# An antibody Fv against the bacterial protein ENV51_05230

A lone phenylalanine, set in a loop, stood out at an otherwise largely polar and basic site on the putative bacterial regulatory protein ENV51_05230. The binder was an antibody Fv, altered by scripted substitutions. Every structure and binding outcome described here came from a prediction model, and none was measured.

Target sequence: MSSNNQLINVGFGNIVFASRIVAIAIPNSAPMKRFKEDARESGKLIDVTHGRRTRSIIITDSGHIILSAVQPETISQRIGLEASSL

Starting Fv: VH: QVQLQQSGAELVRPGTSVKVSCKASGYTFTKYNIQWIKQRPGQGLEWIGVIDPKRGITDYNANFKGKATLTADKSSSIVYMQLSSLTSDDSAVYFCARSYRTGTQYLDYWGQGTTLTVSS VL: DVVMTQTPLSLPVSLGDQASISCSSSQSLVDDDDDNKLHWYLQKPGQSPKLLIYKASNRASGVPDRFSGSGSGTYFTLKISRVEAEDLGVYFCSQSWDLPITFGGGTKLEIK

Predicted structure:
């Protein structure tokens, strides 16, 4: 909890606060498709893939959905590594 | 009237560098990507790379890393492609083309092409 | 890289004929939005390519309805119902499922 403002690179220098991440998912599931569609319709879809294939869907506590070309394991490792070094 | 106007034909010697320009008009320059495509005479199309002109973020085909460098000048709405260490294999027509910054990457408007001839 | 294979390489036709061009990919081009990231371009003689069809079946602005795209996954077809002189040139399919963007080898539509 002491690293609430930890910053995570989610590709191409795009940064998110780790404390604002609710879940990290793969793109090809029916629930994620619905979440992505809902976010697009409400103007809360943030695509930072820059033309690369989406590898992660990052769900934030504000309801924003971030599409990242970084693998979910890599994002999880970045969060987990920071948490273990606390 | 979306338009991509490329610089004129170039005749250059091997081992030199060249810079091709692509001037965008008729749309908000920073809201779209510019992609570059190579076409040898009588040949197919080969993707070189893409630039997001808002942040200068680039990505390259592995075949063109170290060969091509993409830059953008937001104040003039121009994208540049520099090709270095030119050889005869670089002789081709080069196109710039526009795509959306997000979502599906298809090339909705193309420049007229710039012919590069590398000869001794 | 995704390999795109286009057939035929040359398609001789008479004006008014129907034409059909095939494009296959080394892997599925369906994305997580169920869109097929397959696009068609026409390069008329002496011109730059122009977008005809995006996402397999959507005609670009100004493209006549005699052009239609179909297919899904790994196999796609472009059809021209009645070929006109202005349709002559080289047709390319292209994928944007991932970078690098790759193109088919082209199909030259020409008069018999």
């Amino acid at each position: 909890m002491s690293s609430n403002n930890q910053l995570i690179n989610v590709g191409f220098g795009n940064i998110v606060f780790a404390s604002r991440i609710v879940a990290i998912a793969i793109p090809n599931s029916a629930p994620m498709k619905r979440f992505k569609e809902d976010a697009r319709e409400s103007g809360k879809l943030i695509d930072v893939t820059h033309g690369r294939r989406t590898r992660s869907i990052i769900i934030t506590d504000s309801g924003h959905i971030i599409l990242s070309a970084v693998q979910p394991e890599t994002i999880s490792q970045r969060i987990g590594l920071e948490a273990s070094s606390l | 009237q979306v338009q991509l106007q490329q610089s004129g034909a170039e005749l250059v010697r091997p081992g030199t560098s060249v810079k091709v320009s692509c001037k965008a008009s008729g749309y908000t320059f920073t809201k779209y990507n510019i992609q570059w495509i190579k076409q040898r005479p009588g040949q197919g199309l080969e993707w070189i790379g893409v630039i997001d002109p808002k942040r200068g973020i680039t990505d390259y085909n592995a075949n063109f890393k170290g060969k091509a460098t993409l830059t953008a000048d937001k104040s003039s709405s121009i994208v540049y492609m520099q090709l270095s260490s030119l050889t005869s294999d670089d002789s081709a027509v080069y196109f710039c083309a526009r795509s959306y910054r997000t979502g599906t990457q298809y090339l909705d408007y193309w420049g007229q092409g710039t012919t590069l001839t590398v000869s001794s | 890289d995704v390999v795109m294979t286009q057939t035929p390489l040359s398609l001789p036709v008479s004006l008014g004929d129907q034409a059909s061009i095939s494009c296959s990919s080394s892997q599925s081009l369906v994305d997580d939005d169920d869109d097929n990231k397959l696009h068609w371009y026409l390069q008329k003689p002496g011109q730059s390519p122009k977008l005809l069809i995006y996402k397999a079946s959507n005609r670009a602005s100004g493209v006549p309805d005699r052009f239609s795209g179909s297919g899904s996954g790994t196999y796609f077809t472009l059809k021209i119902s009645r070929v006109e002189a202005e349709d002559l040139g080289v047709y390319f399919c292209s994928q944007s499922w991932d970078l690098p963007i790759t193109f088919g080898g082209g199909t030259k539509l020409e008069i018999k």

Binder residues carry HC or LC for heavy or light chain, and unprefixed residues belong to the target. Numbering is sequential along each chain.

## The acidic light-chain loops

The first variant combined LC D34N and LC D98S and was predicted to destabilize the complex severely. LC D34, in CDR-L1, had formed a salt bridge with K33. LC D98, in CDR-L3, had paired with R55 while lying against R53 and hydrogen-bonding to its backbone. The variant could not be placed reliably. Removing acids from a basic site was a plausible cause, though neither substitution was isolated.

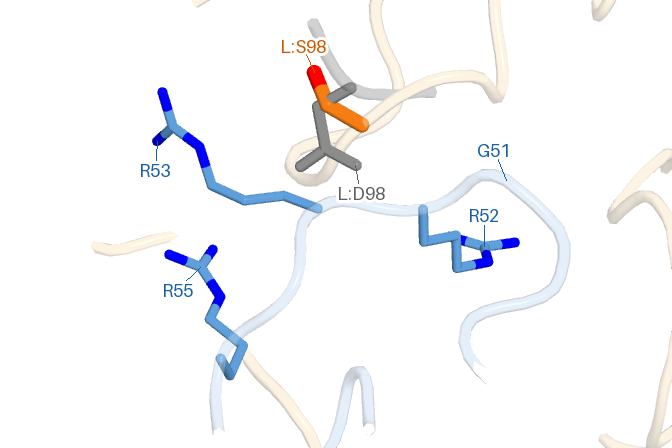
LC D98S, with the old side chain in gray, the new one in orange, and target G51, R52, R53 and R55 in blue. Dashes in these pictures mark polar contacts in a single prediction; the description keeps to bonds found in a majority of the models.

LC D32E left predicted affinity essentially unchanged. The longer acid kept the aspartate's contact with P27 and salt bridge to K36, and added a hydrogen bond to T54 that brought no evident gain.

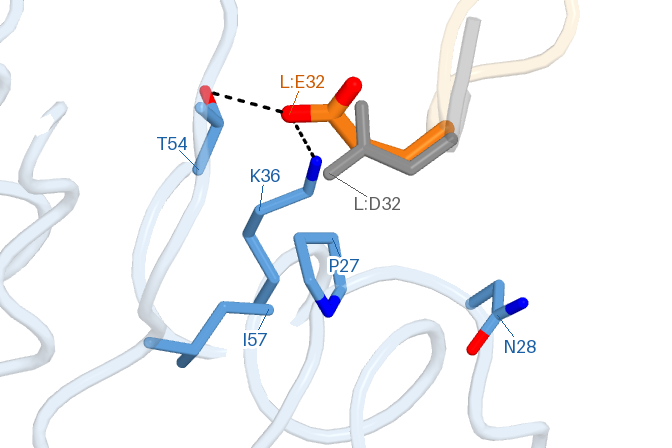
LC D32E beside target P27, K36 and T54.

Pairing LC D32L with LC L99N also had a neutral predicted effect. The new leucine exchanged the K36 salt bridge for packing against P27, K36 and T54. LC N99 stayed against G51 and R52 and gained hydrogen bonds to the H50 and G51 backbone. Elsewhere, HC R55 lost its bond to N14, HC Q105 left G51, and HC K65 approached the like-charged R52. Gains and losses may have cancelled, and the starting design remained the running best.

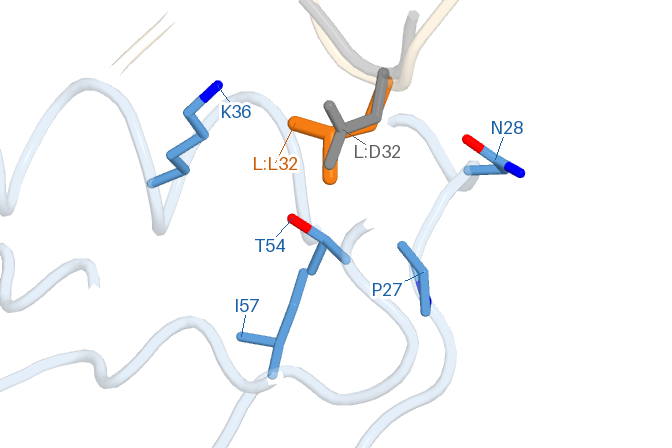
LC D32L with target P27, K36 and T54.

## CDR-H2 and the target's arginine loop

HC D59Y was predicted to boost binding, and this variant became the running best. The aspartate had formed a salt bridge with R52, whereas the tyrosine hydrogen-bonded to that arginine and packed against both it and F12. A phenol can offer an arginine a polar partner and a flat surface at once, which probably outweighed the lost charge.

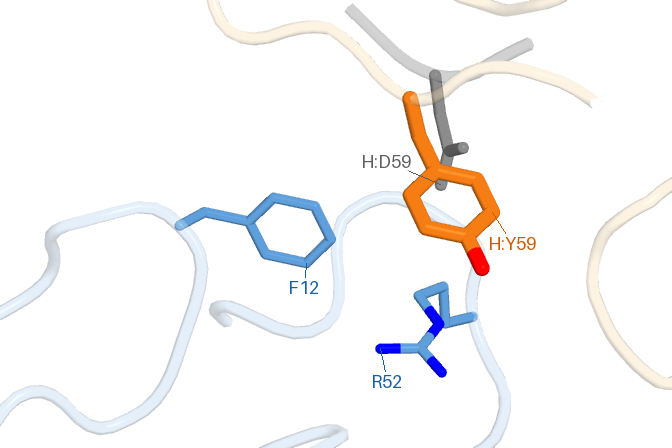
HC D59Y beside target F12 and R52.

## CDR-L1 near the start of the helix

With LC D34Y, predicted affinity decreased sharply. The substitution removed the acid that had paired with K33, and no dependable pose emerged to show what the ring did instead. In this background, that charge may have helped hold CDR-L1 in place.

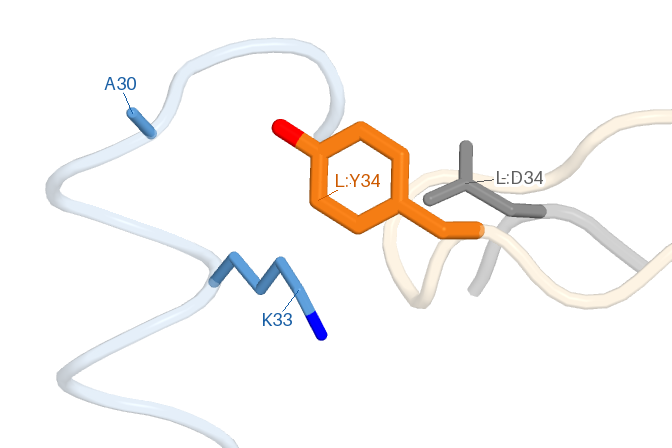
LC D34Y near target A30 and K33.

HC T58N together with LC D32T was predicted to diminish binding greatly. In the running best, HC T58 had only grazed F12, and LC D32 had rested on P27. These modest contacts did not explain the loss, and the variant's placement was too uncertain to interpret.

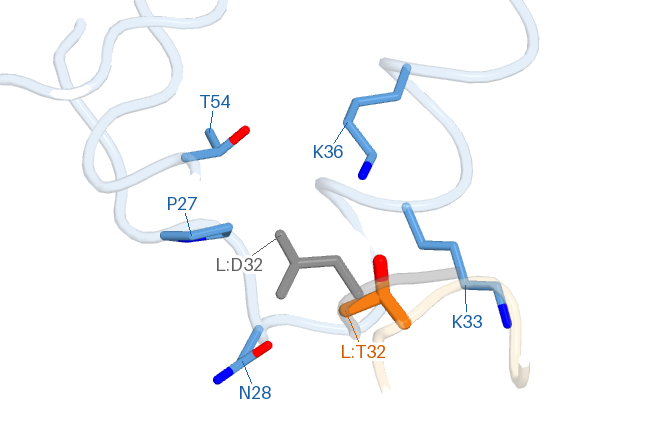
LC D32T, with the variant laid onto the earlier design's pose, near target P27, N28 and K36.

## The surface around F12 and H50

The predicted effect of HC D52A with LC L99W was positive, and both were carried forward. HC position 52 only brushed H50 before and after. The tryptophan kept the leucine's contacts with G51 and R52 and extended over F12 and H50. HC N33 gained a hydrogen bond to the H50 backbone and LC D98 a salt bridge to R52, while HC Y59 lost touch with F12. The broad indole seemed the likelier contributor, but the substitutions were not tested apart.

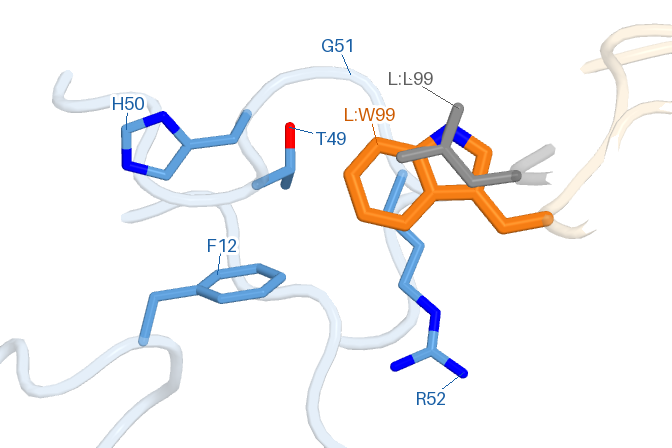
LC L99W among target F12, H50, G51 and R52.

Combining HC I57N and HC G103F was predicted to destabilize the complex badly. The isoleucine had packed against F12 and H50, and the CDR-H3 glycine had skimmed D47 and G51. No credible pose remained. An amide may have suited the aromatic patch poorly, or the phenylalanine may have found no room.

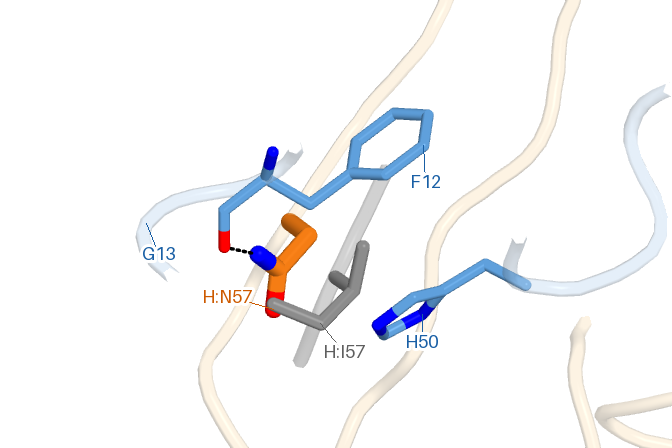
HC I57N near target F12, G13 and H50.

HC I57V made no appreciable difference to predicted binding and was not kept. Valine still reached F12 and H50, suggesting that a smaller branched hydrophobic side chain sufficed.

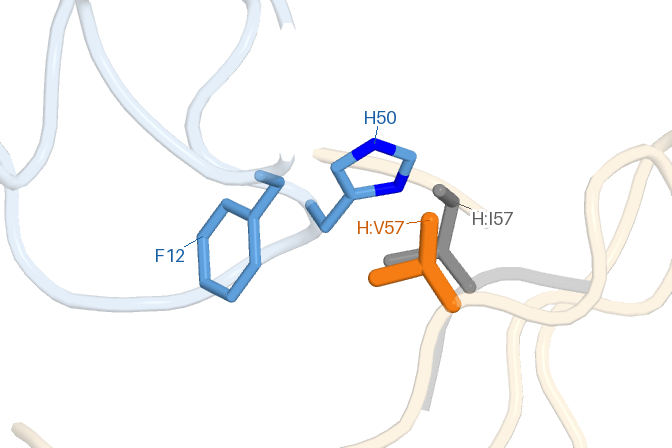
HC I57V beside target F12 and H50.

## The helix face around K36

Predicted affinity increased with LC D33W, giving a new running best. The aspartate had paired with K36 but also sat near the like-charged E37. Tryptophan lay across K36, E37, R40 and L45, while LC D32 added a backbone hydrogen bond with K36 and LC D34 settled against K33. The gain probably came from relieving repulsion and covering the aliphatic stems of these long charged side chains.

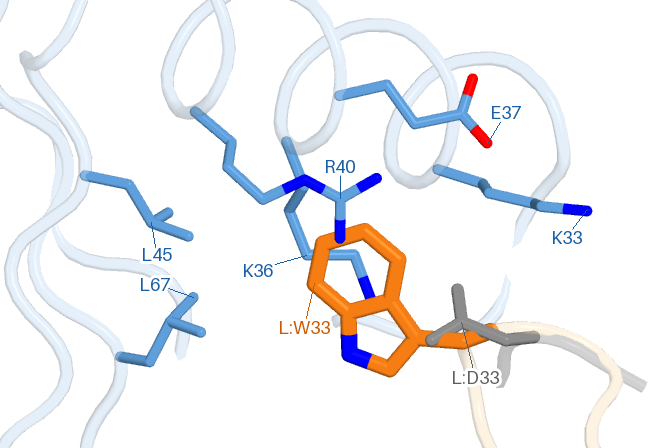
LC D33W with target K36, E37, R40 and L45.

For HC G103H plus LC D32L, the predicted effect was strongly negative. The glycine had lain at the edge of D47 and G51, and the aspartate had engaged P27 and K36. The new side chains could not be located with confidence. The same leucine had been tolerated earlier, which cast suspicion on the histidine, although CDR-L1 had changed in the meantime.

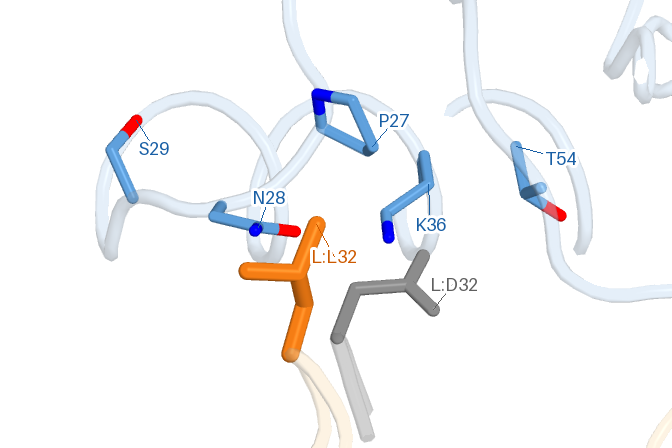
LC D32L, with the variant laid onto the earlier design's pose, near target P27, K36 and T54.

## The CDR3 loops at R53 and D47

LC W97Y was predicted neither to boost nor to diminish binding. Tyrosine lay against R53 as tryptophan had, although LC D98 lost its hydrogen bond to the R53 backbone. Either ring appeared adequate, and the tryptophan stayed.

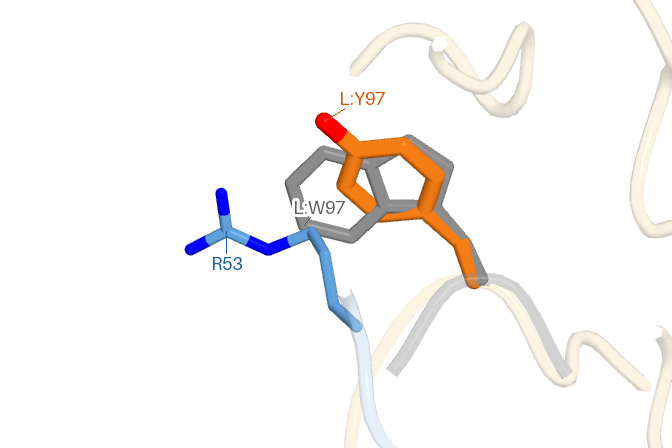
LC W97Y beside target R53.

Predicted affinity held steady with HC T102V, so the threonine was retained. The similarly shaped valine kept the contact with D47, implying that the hydroxyl contributed little.

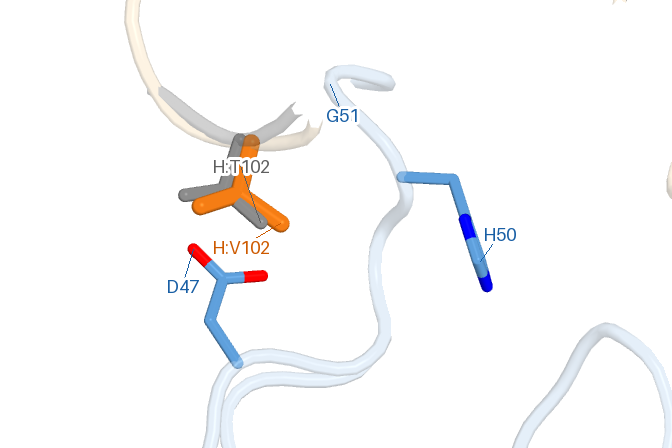
HC T102V near target D47, H50 and G51.

## CDR-L1 from P27 along the helix

LC D32Y was predicted to diminish binding by a wide margin. The aspartate's hold on P27 and K36 gave way to tyrosine contacts with N28 and S29. LC W33 also shifted, leaving E37, R40 and L45 for P27, M32 and K33. Since glutamate and, in one pairing, leucine had been tolerated, the bulky ring had probably pushed the loop out of register.

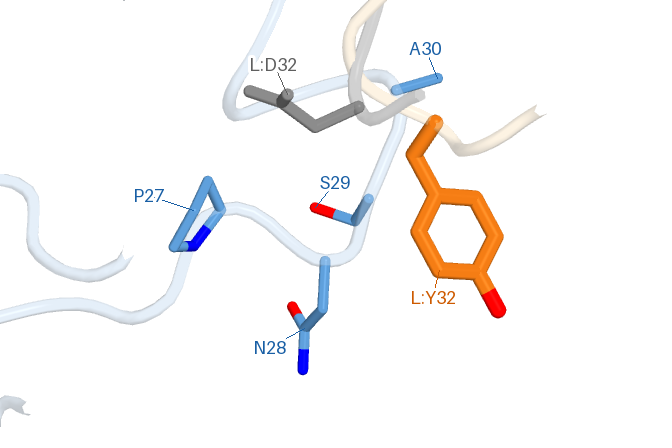
LC D32Y, with the old binder laid onto the new pose, near target P27, N28, S29 and A30.

LC D34Y combined with LC K37D was predicted to stabilize the complex, and the pair entered the running best. The tyrosine gave up the K33 salt bridge but packed along S29, A30 and K33 and hydrogen-bonded to the A30 backbone. HC R101 gained a main-chain hydrogen bond with G51. LC position 37 made no consistent target contact in either form. LC D34Y alone had fared badly, so context evidently mattered: LC D37 may have restored the loop's negative charge, or the intervening substitutions, notably LC D33W, may have made the salt bridge dispensable.

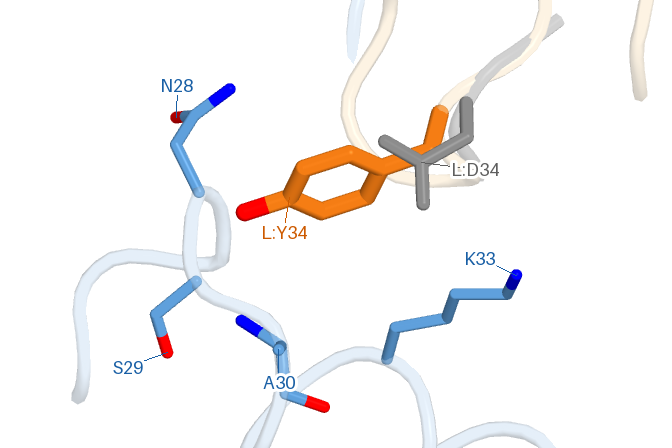
LC D34Y with target S29, A30 and K33.

With HC G103L and LC W33Y, predicted affinity decreased steeply. The tryptophan had spanned K36, E37, R40 and L45, the glycine had scarcely met D47 and G51, and the variant had no trustworthy pose. The smaller ring may have covered the helix less well. However, every variant that enlarged HC G103 had fared badly, albeit always alongside another substitution.

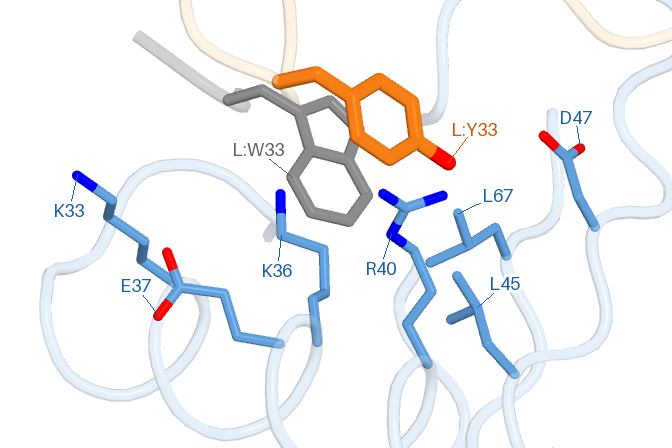
LC W33Y near target K36, E37, R40 and L45.

## The whole interface

The best design overall carried HC D52A, HC D59Y, LC D33W, LC D34Y, LC K37D and LC L99W. Its predicted binding was far better than that of the starting Fv, and its interface was modelled with confidence.

Final Fv: VH: QVQLQQSGAELVRPGTSVKVSCKASGYTFTKYNIQWIKQRPGQGLEWIGVIAPKRGITYYNANFKGKATLTADKSSSIVYMQLSSLTSDDSAVYFCARSYRTGTQYLDYWGQGTTLTVSS VL: DVVMTQTPLSLPVSLGDQASISCSSSQSLVDDWYDNDLHWYLQKPGQSPKLLIYKASNRASGVPDRFSGSGSGTYFTLKISRVEAEDLGVYFCSQSWDWPITFGGGTKLEIK

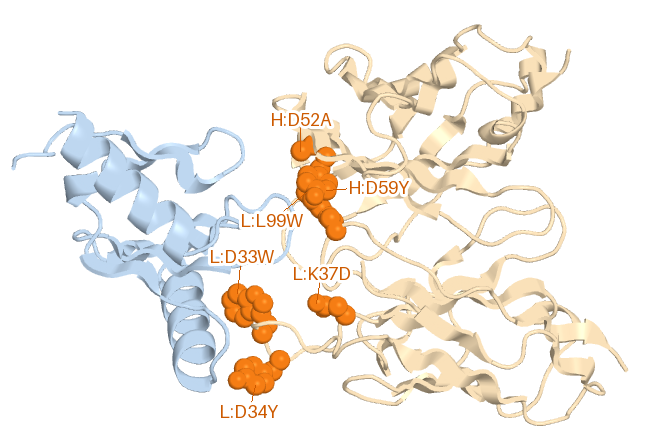
The whole final complex, with the target in pale blue, the binder in pale orange, and side chains that differ from the start as orange spheres.

Despite the site's positive charge, the predictions favored broad aromatic side chains supported by a few well-placed acids. On the target's loops, that meant LC W99 across F12 and H50 through R52, HC Y59 on R52, a branched hydrophobic residue at HC 57, and tryptophan or tyrosine at LC 97 against R53. Along the helix, they favored LC W33, with LC Y34 succeeding only in a design that also held LC W33 and LC D37. The retained acids were LC D98, facing R53 and R55, and LC D32, facing K36, where glutamate served equally well.

The predictions argued against tyrosine at LC 32 and against removing the LC D34 charge without support elsewhere. On the weaker evidence of paired substitutions, they also discouraged threonine at LC 32, serine at LC 98, a smaller ring at LC 33, a polar residue at HC 57, and bulk in place of HC G103.